Engineer: The target is the divalent-cation tolerance protein CutA from Sphingomonas sp. Leaf33: MATIALVHVTFADAAEAERIGSTMIAERLAACVAIHPPCRSIYRWAGKVERGQEVPATFKTAGMRAERLRAAILRLHSFELPVIETVIAEVDAAVERWVGEAIS

The starting nanobody, numbered sequentially along its chain, is: EVQLAESGGGLVEPGGSLRLSCAASGRTISKYRMGWGRQAPGKQRELVATIHRLVGTYYVDSVKGRFTISRDNAKNTVYLQMNSLKPEDTAVYYCNALDTKGRRGGIESWGQGTQVTVSS

The predicted pose of the binder on its target:
């Protein structure tokens, strides 16, 4: 079993998700991005509970590329404090190779 | 609304240095995410360096180690120090400001641009 990195992040809206998502692919920082349907978010910020809509996205990249991907997303992200999560996932070797080729 | 005025562009030889300045007015930039974008001929504008209030500074790989973004909140000014310049750095450089009012982003502003040309 081989591994890749999944990088989870939410964006302010679909337009931001599309713009940043396509940029990460073009810069060869991720092999693909899945942009999910909008979700409701409820969070505490500056002492208040706020509500809004966010667009979740999942990038697939190599484990060794994940930190560069995270930094590039942060460079472009509109949130004051974006939460970006990295998870290592087991995949078939063919998937790992495809991911490696896409980011080379 | 924030107004942005860039200066410091020009013609420089490969290996040289330039320092870009972005004077902001209308608003105090201390709570803004500030940045520098560039647009080379025939290419889309790319944000190459940003300075955030909470999470630090970030650079695109092609300029990392060579460019440094900084700000002086007392002068309401953002700088881009560009060292070891290469011909591929030739572009119009734009100052960028994002009002990060609250957790989510707000209004984004761009300056008029300053030309940087790196050629022998």
């Amino acid at each position: 079993m081989a591994t890749i990195a999944l990088v989870h992040v939410t964006f302010a809206d679909a337009a931001e998700a599309e713009r940043i998502g396509s940029t990460m692919i073009a810069e060869r920082l991720a092999a693909c991005v899945a942009i999910h349907p909008p979700c409701r978010s409820i969070y505490r910020w500056a002492g208040k509970v706020e509500r809004g809509q966010e667009v979740p996205a999942t990038f697939k990249t190599a484990g060794m590329r994940a930190e560069r991907l995270r930094a590039a997303i942060l460079r472009l992200h509109s949130f004051e404090l974006p939460v970006i999560e990295t998870v290592i996932a087991e995949v078939d070797a063919a998937v790992e190779r495809w991911v490696g080729e896409a980011i080379s | 609304e924030v107004q942005l005025a860039e200066s410091g562009g020009g013609l420089v030889e490969p290996g040289g240095s330039l320092r870009l300045s972005c004077a902001a007015s209308g608003r105090t930039i201390s709570k803004y995410r500030m940045g520098w974008g560039r647009q080379a001929p025939g290419k889309q504008r790319e944000l190459v360096a940003t300075i955030h209030r909470l999470v630090g500074t970030y650079y695109v790989d092609s300029v990392k180690g060579r460019f440094t973004i900084s700000r002086d909140n007392a002068k309401n000014t953002v700088y881009l120090q560009m060292n070891s310049l290469k011909p591929e750095d030739t572009a119009v450089y734009y100052c960028n400001a994002l009002d990060t009012k609250g957790r989510r982003g707000g209004i984004e502003s761009w300056g008029q641009g300053t030309q940087v040309t790196v050629s022998s």

Analyst: Every structure and effect on binding here is a computed prediction, not a measurement.

Engineer: What happens with binder edits Tyr59 to Leu and Thr100 to Gly? Tyr59 grazes target Arg75, and Thr100 brushes target Ser78 and Glu80.

Analyst: Predicted binding weakens, with no reliable pose. Such light contacts don't explain it. The starting design remains our reference.

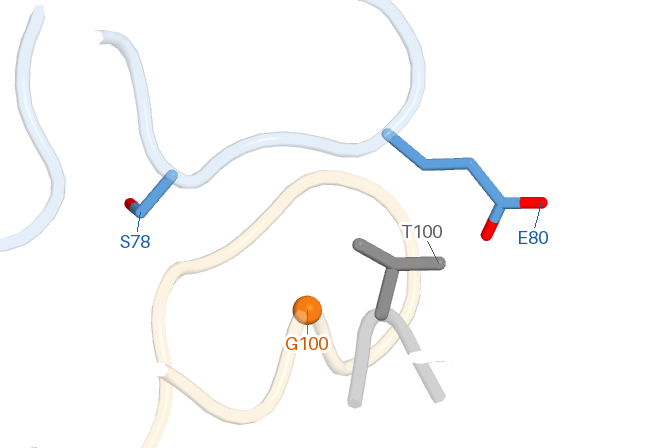
Thr100 to Gly near target Ser78 and Glu80, with the old side chain gray, the new orange and target residues blue. Each close-up shows one of several predicted models, with close polar atoms joined by dashes; the text counts only contacts that most of the models share.

Engineer: Lys101 in CDR3 has no lasting target contact. Does Lys101 to Gly improve on the reference?

Analyst: No, predicted binding is on a par. Glycine only skims target Glu80, so the lysine side chain seems dispensable here. The reference stays.

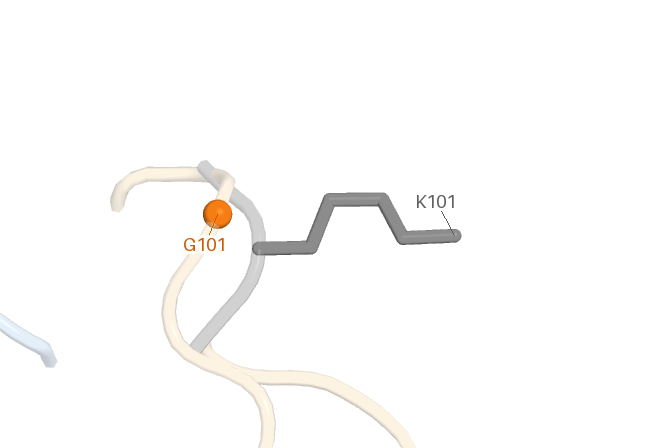
Lys101 to Gly, with no target residue close enough to draw.

Engineer: Gly102 brushes target Trp45 and Glu80, and Gly105 hydrogen-bonds to target Ser78, backbone to backbone. Does Gly102 to Asp with Gly105 to Ser at least match the reference?

Analyst: No, it is predicted to fall short, and its placement is uncertain. Aspartate may be repelled by target Glu80, though neither edit is isolated.

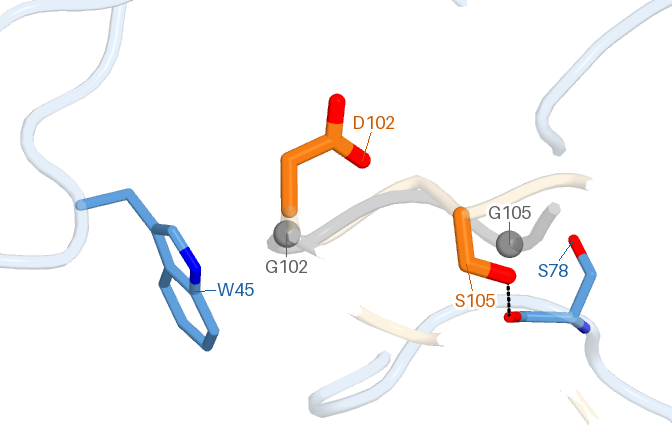
Gly102 to Asp and Gly105 to Ser, with target Trp45 and Ser78.

Engineer: Should I expect a boost from Arg53 to Asn with Tyr59 to Trp? Arg53 forms a salt bridge with target Glu80, while Tyr59 grazes target Arg75.

Analyst: No, expect a decline, with no dependable pose. Neutral asparagine cannot keep the salt bridge, which may contribute.

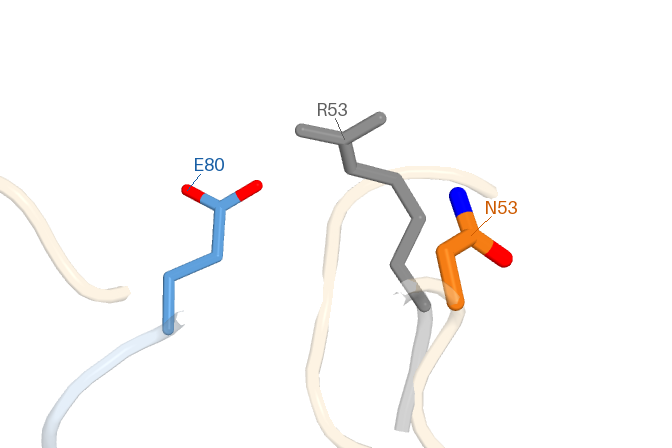
Arg53 to Asn, overlaid on the reference pose beside target Glu80.

Engineer: Leu98 rests against target Ser78. How does Leu98 to Ser, paired with Tyr59 to Val at the edge of target Arg75, affect the bound state?

Analyst: It is predicted to be destabilised, with no clear pose. Lost leucine packing could matter, but every candidate replacing Tyr59 has also declined.

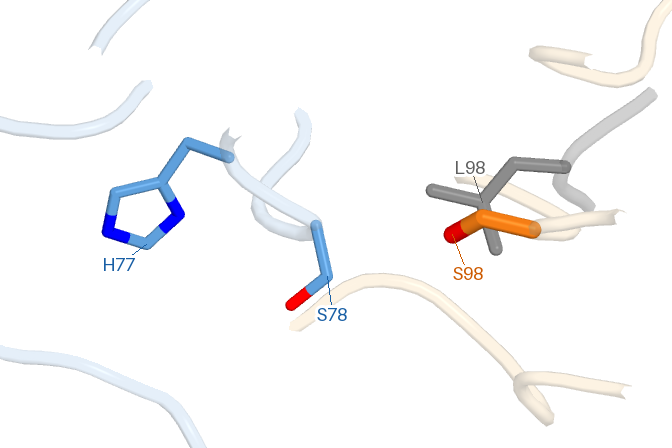
Leu98 to Ser, with target His77 and Ser78.

Engineer: Tyr58 lies against target helix residues Ala71, Leu74 and Arg75. How would binding shift with Tyr58 to Asp, plus Leu98 to Pro beside target Ser78?

Analyst: It is predicted to weaken, and the pose is unresolved. Either a charge against the helix or proline's backbone constraint could be responsible.

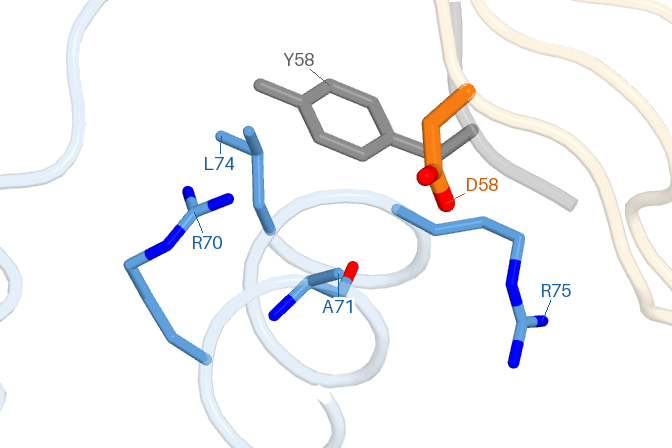
Tyr58 to Asp, with target Arg70, Ala71, Leu74 and Arg75.

Engineer: What happens with Tyr58 to Asn at that same helix, plus Gly102 to Pro, where glycine brushes target Trp45 and Glu80?

Analyst: Predicted binding improves, making this the reference. Asn58 packs only against target Arg75, while Pro102 meets target Tyr43 and Trp45. Binder Arg33 gains a hydrogen bond to the target's Arg75 backbone, and Thr100 reaches target Phe79. Binder Lys101 takes over Arg103's backbone bond to target Glu80. Binder Arg103 also leaves target Trp45, and binder Arg104 leaves target Phe79. Proline may brace CDR3 against the aromatic rings, but the credit belongs to the pair.

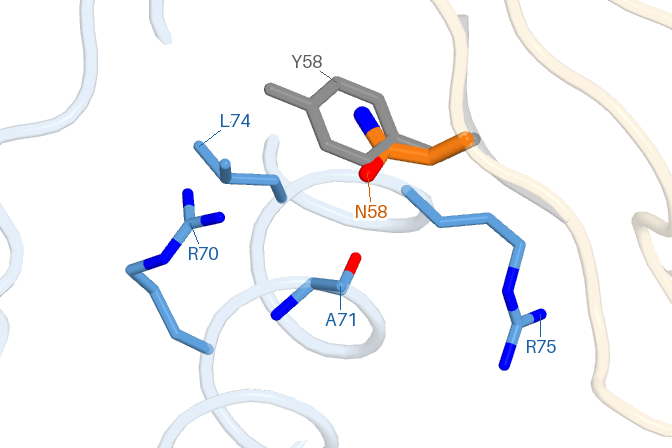
Tyr58 to Asn, with target Arg70, Ala71, Leu74 and Arg75.

Engineer: Does Pro102 to Trp with Arg103 to Ala improve on that? Pro102 contacts target Tyr43 and Trp45. Arg103 hydrogen-bonds to target Thr10, lies against Tyr43 and Phe79, and forms a salt bridge with Glu54.

Analyst: No, predicted binding declines sharply, leaving no credible pose. Alanine cannot supply arginine's reach or charge, and tryptophan may crowd the site.

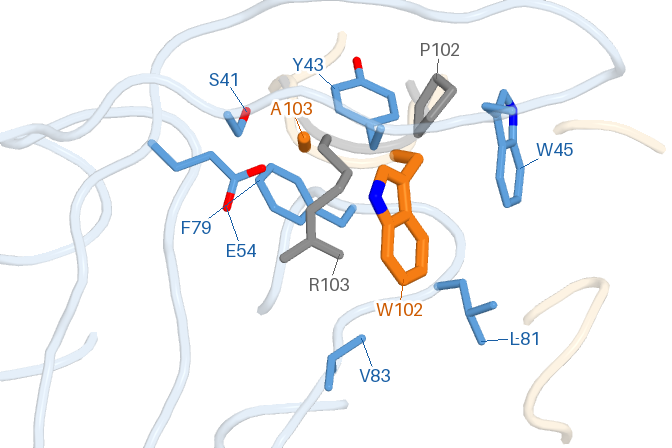
Pro102 to Trp and Arg103 to Ala, with target residues including Tyr43, Trp45, Glu54 and Phe79.

Engineer: Thr50 in CDR2 sits against target Arg75. Is Thr50 to Val at least as good as the reference?

Analyst: Yes, a predicted match, though the reference stays. Similarly shaped valine keeps the packing, suggesting the hydroxyl is unnecessary. Binder His52 and Val55 gain contact with target Leu74, and Asn58 hydrogen-bonds to target Arg75, without net benefit.

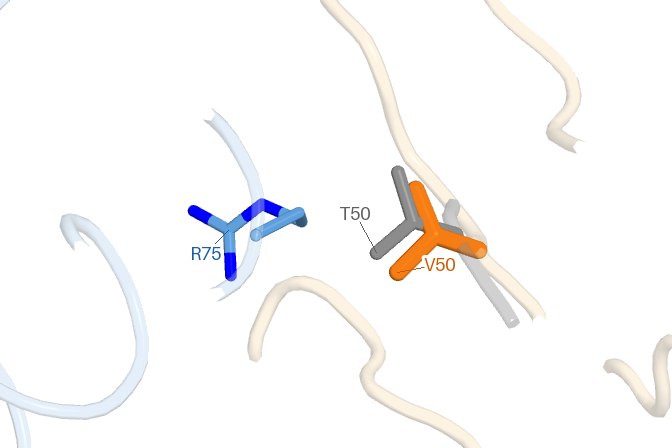
Thr50 to Val beside target Arg75.

Engineer: Asn58 also leans on target Arg75. Should Asn58 to Trp boost binding?

Analyst: No, expect a steep decline and no trustworthy pose. Tyrosine fitted in the starting design, but the larger indole may not fit against the helix in this one.

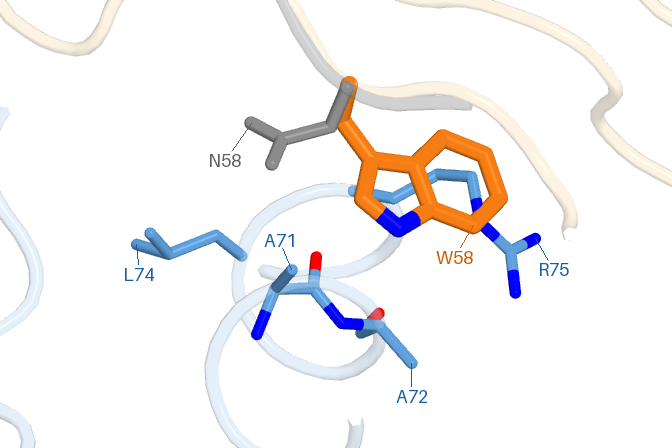
Asn58 to Trp, overlaid on the reference pose with target Ala71, Ala72, Leu74 and Arg75.

Engineer: Arg33 in CDR1 bonds to the target's Arg75 backbone, and Lys101 pairs backbones with target Glu80. What do Arg33 to Lys and Lys101 to Glu do to the bound state?

Analyst: They are predicted to destabilise it. Yet Lys33 hydrogen-bonds to the backbone of target Leu74, Arg75 and His77, and Glu101 keeps its backbone bond. Binder Asn58 bonds to target Arg75, while Leu54 loses target Leu81. Placing an acid near target Glu80 may be the cost.

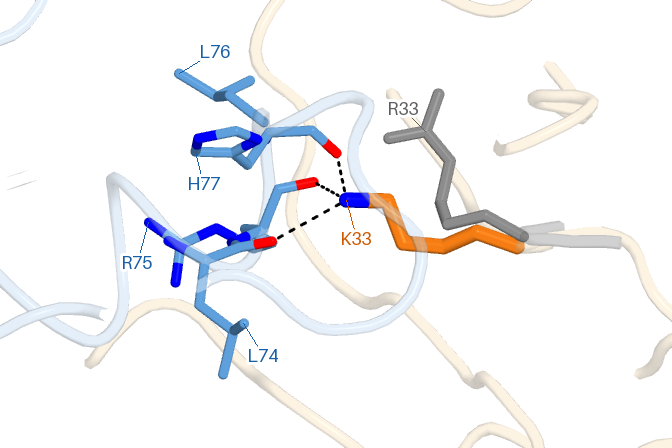
Arg33 to Lys, with target Leu74, Arg75, Leu76 and His77.

Engineer: How would binding shift with His52 to Leu and Pro102 to Val? His52 hydrogen-bonds to the target's Leu74 backbone, and Pro102 meets target Tyr43 and Trp45.

Analyst: The prediction is weaker binding. Val102 keeps both aromatic contacts, and binder Arg33 gains a bond to the target's Leu76 backbone. Leu52 rests on target Glu80, but its side chain cannot hydrogen-bond, a plausible cause.

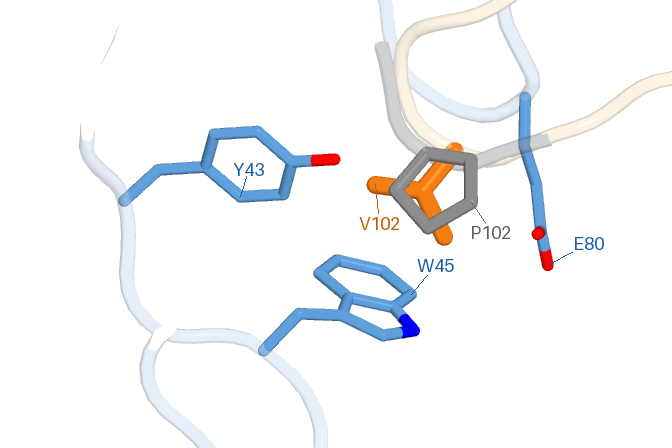
Pro102 to Val, with target Tyr43, Trp45 and Glu80.

Engineer: Thr100 packs against target Phe79 and Glu80, and Gly105 now only skims target Ala12 and Ser78. What happens with Thr100 to Arg and Gly105 to Met?

Analyst: Predicted binding gets weaker. Arg100 bonds to the backbone of target His77 and Phe79, and Met105 contacts target Ala12, Glu16 and Ser78. Binder Thr50 loses target Arg75, but the contacts don't clearly explain the decline.

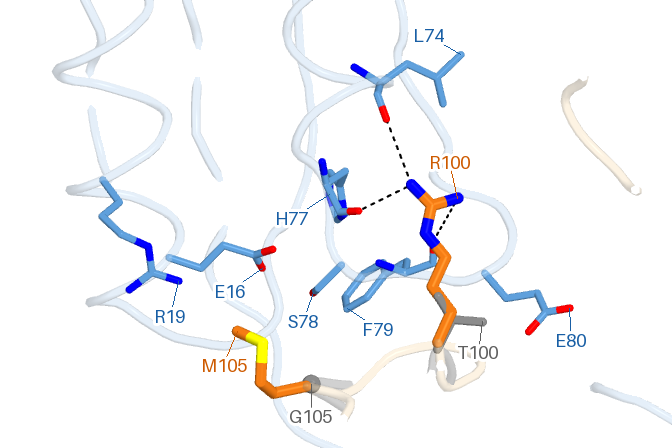
Thr100 to Arg and Gly105 to Met, with target residues including Glu16, His77, Ser78, Phe79 and Glu80.

Engineer: Does Asn58 to Trp with Thr100 to Asn improve on the reference? The old residues touch target Arg75 and the target's Phe79–Glu80 stretch, respectively.

Analyst: No, predicted binding falls steeply, with no settled pose. Trp58 does that alone, so we learn little about Asn100.

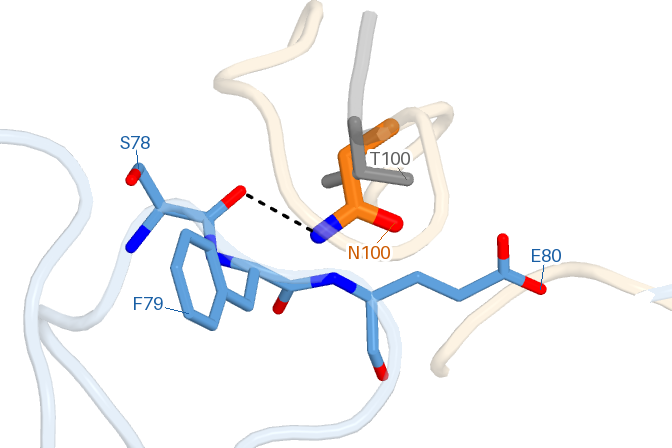
Thr100 to Asn, with target Ser78, Phe79 and Glu80.

Engineer: Does Arg33 to Lys with Gly105 to Ser at least match the reference? Arg33 bonds to the target's Arg75 backbone, and Gly105 skims target Ala12 and Ser78.

Analyst: Yes, it is predicted to surpass it, and becomes the reference. Lys33 again reaches the backbone of target Leu74, Arg75 and His77, probably suiting carbonyls at the helix end. Ser105 hydrogen-bonds to target Asp13. Each edit appeared earlier in a weaker pair, so context evidently matters.

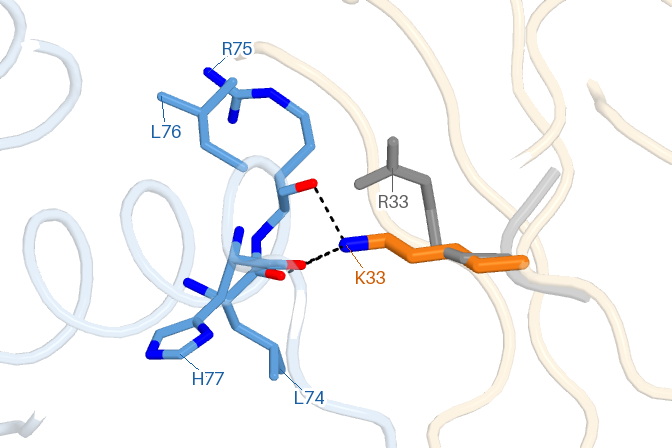
Arg33 to Lys, with target Leu74, Arg75, Leu76 and His77.

Engineer: His52 now lies against target Glu80. Should I expect a boost from His52 to Arg?

Analyst: Yes, a boost is predicted, and this becomes the reference. Arg52 keeps that contact and hydrogen-bonds to the backbone of target Leu74, His77 and Phe79. Binder Val55 gains target Leu81, while Lys33 and Asn58 lose bonds to the backbone of target Leu74 and Ala71, respectively. Arginine's long, donor-rich side chain probably spans carbonyls that histidine and leucine cannot.

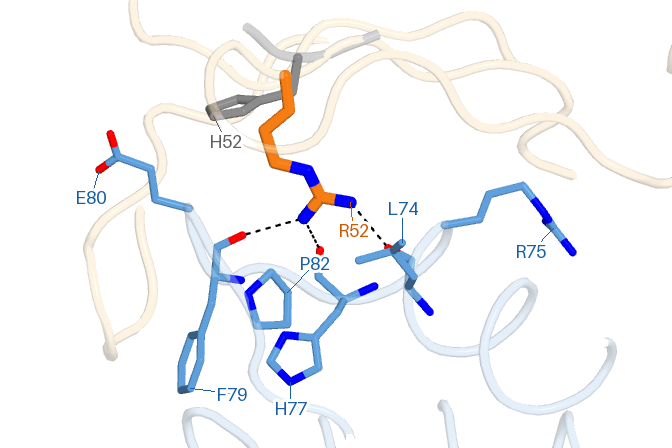
His52 to Arg, with target Leu74, Arg75, His77, Phe79, Glu80 and Pro82.

Engineer: Leu54 nestles against target Trp45, Glu80 and Leu81, and Pro102 against Trp45. How do Leu54 to Met and Pro102 to Leu affect the bound state?

Analyst: Its predicted stability is about the same, so the reference stays. Met54 keeps the packing, and Leu102 adds target Tyr43 and Leu81. New hydrogen bonds form around target Glu80, but binder Arg53 loses its salt bridge and Ser105 its bond to target Asp13. Gains and losses seem to cancel.

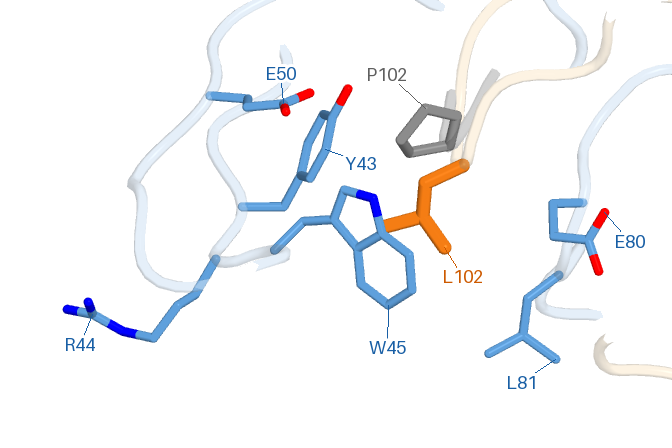
Pro102 to Leu, with target residues including Tyr43, Trp45, Glu80 and Leu81.

Engineer: How would binding shift with Leu54 to His in that same patch, plus Tyr59 to Gly, where tyrosine grazes target Arg75?

Analyst: It is predicted to weaken greatly, with no convincing pose. Polar histidine may suit the patch less than leucine or methionine, and glycine may loosen CDR2.

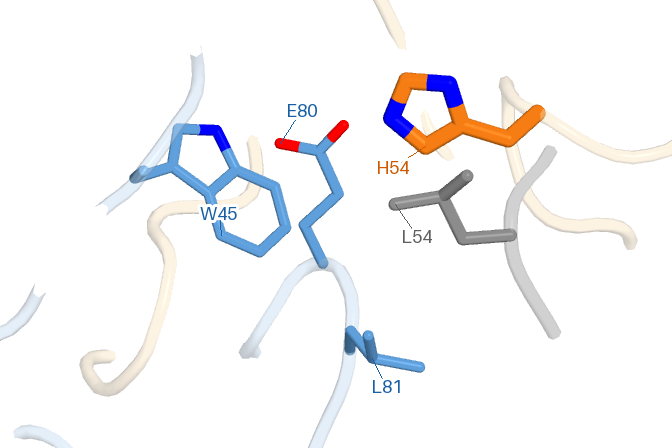
Leu54 to His, overlaid on the reference pose with target Trp45, Glu80 and Leu81.

Engineer: Which design is best overall?

Analyst: The one carrying Arg33 to Lys, His52 to Arg, Tyr58 to Asn, Gly102 to Pro and Gly105 to Ser. It is predicted to bind far better than the start, with a confidently modelled interface: EVQLAESGGGLVEPGGSLRLSCAASGRTISKYKMGWGRQAPGKQRELVATIRRLVGTNYVDSVKGRFTISRDNAKNTVYLQMNSLKPEDTAVYYCNALDTKPRRSGIESWGQGTQVTVSS

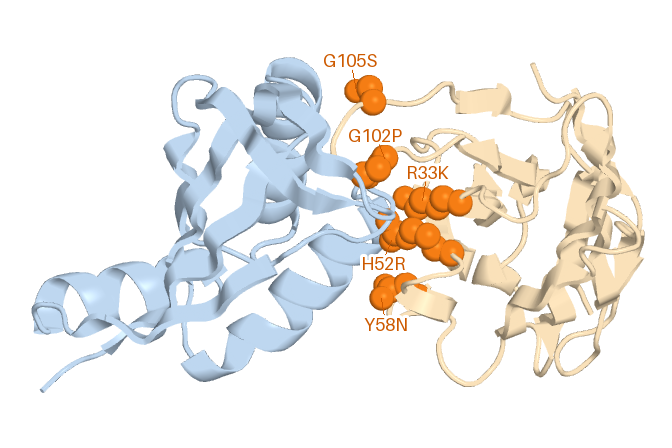
The final complex, with the target pale blue, the binder pale orange and changed side chains as orange spheres.

Engineer: What does this target want from a binder?

Analyst: The predictions favor long, positive hydrogen-bond donors, binder Lys33 and Arg52, facing the target backbone from Leu74 to Phe79. Binder Arg53, Arg103 and Asp61 pair with target Glu80, Glu54 and Arg68, respectively. Moderately sized nonpolar residues at binder 54 and 102 cover target Trp45. Compact polar residues suit binder 58, against target Arg75, and 105, beside target Asp13.

The clearest thing to avoid is tryptophan at binder 58. Paired edits also caution against acids at 101 or 102, removing Arg103, and replacing Tyr59 or Leu98. Extra contacts alone do not guarantee better predicted binding.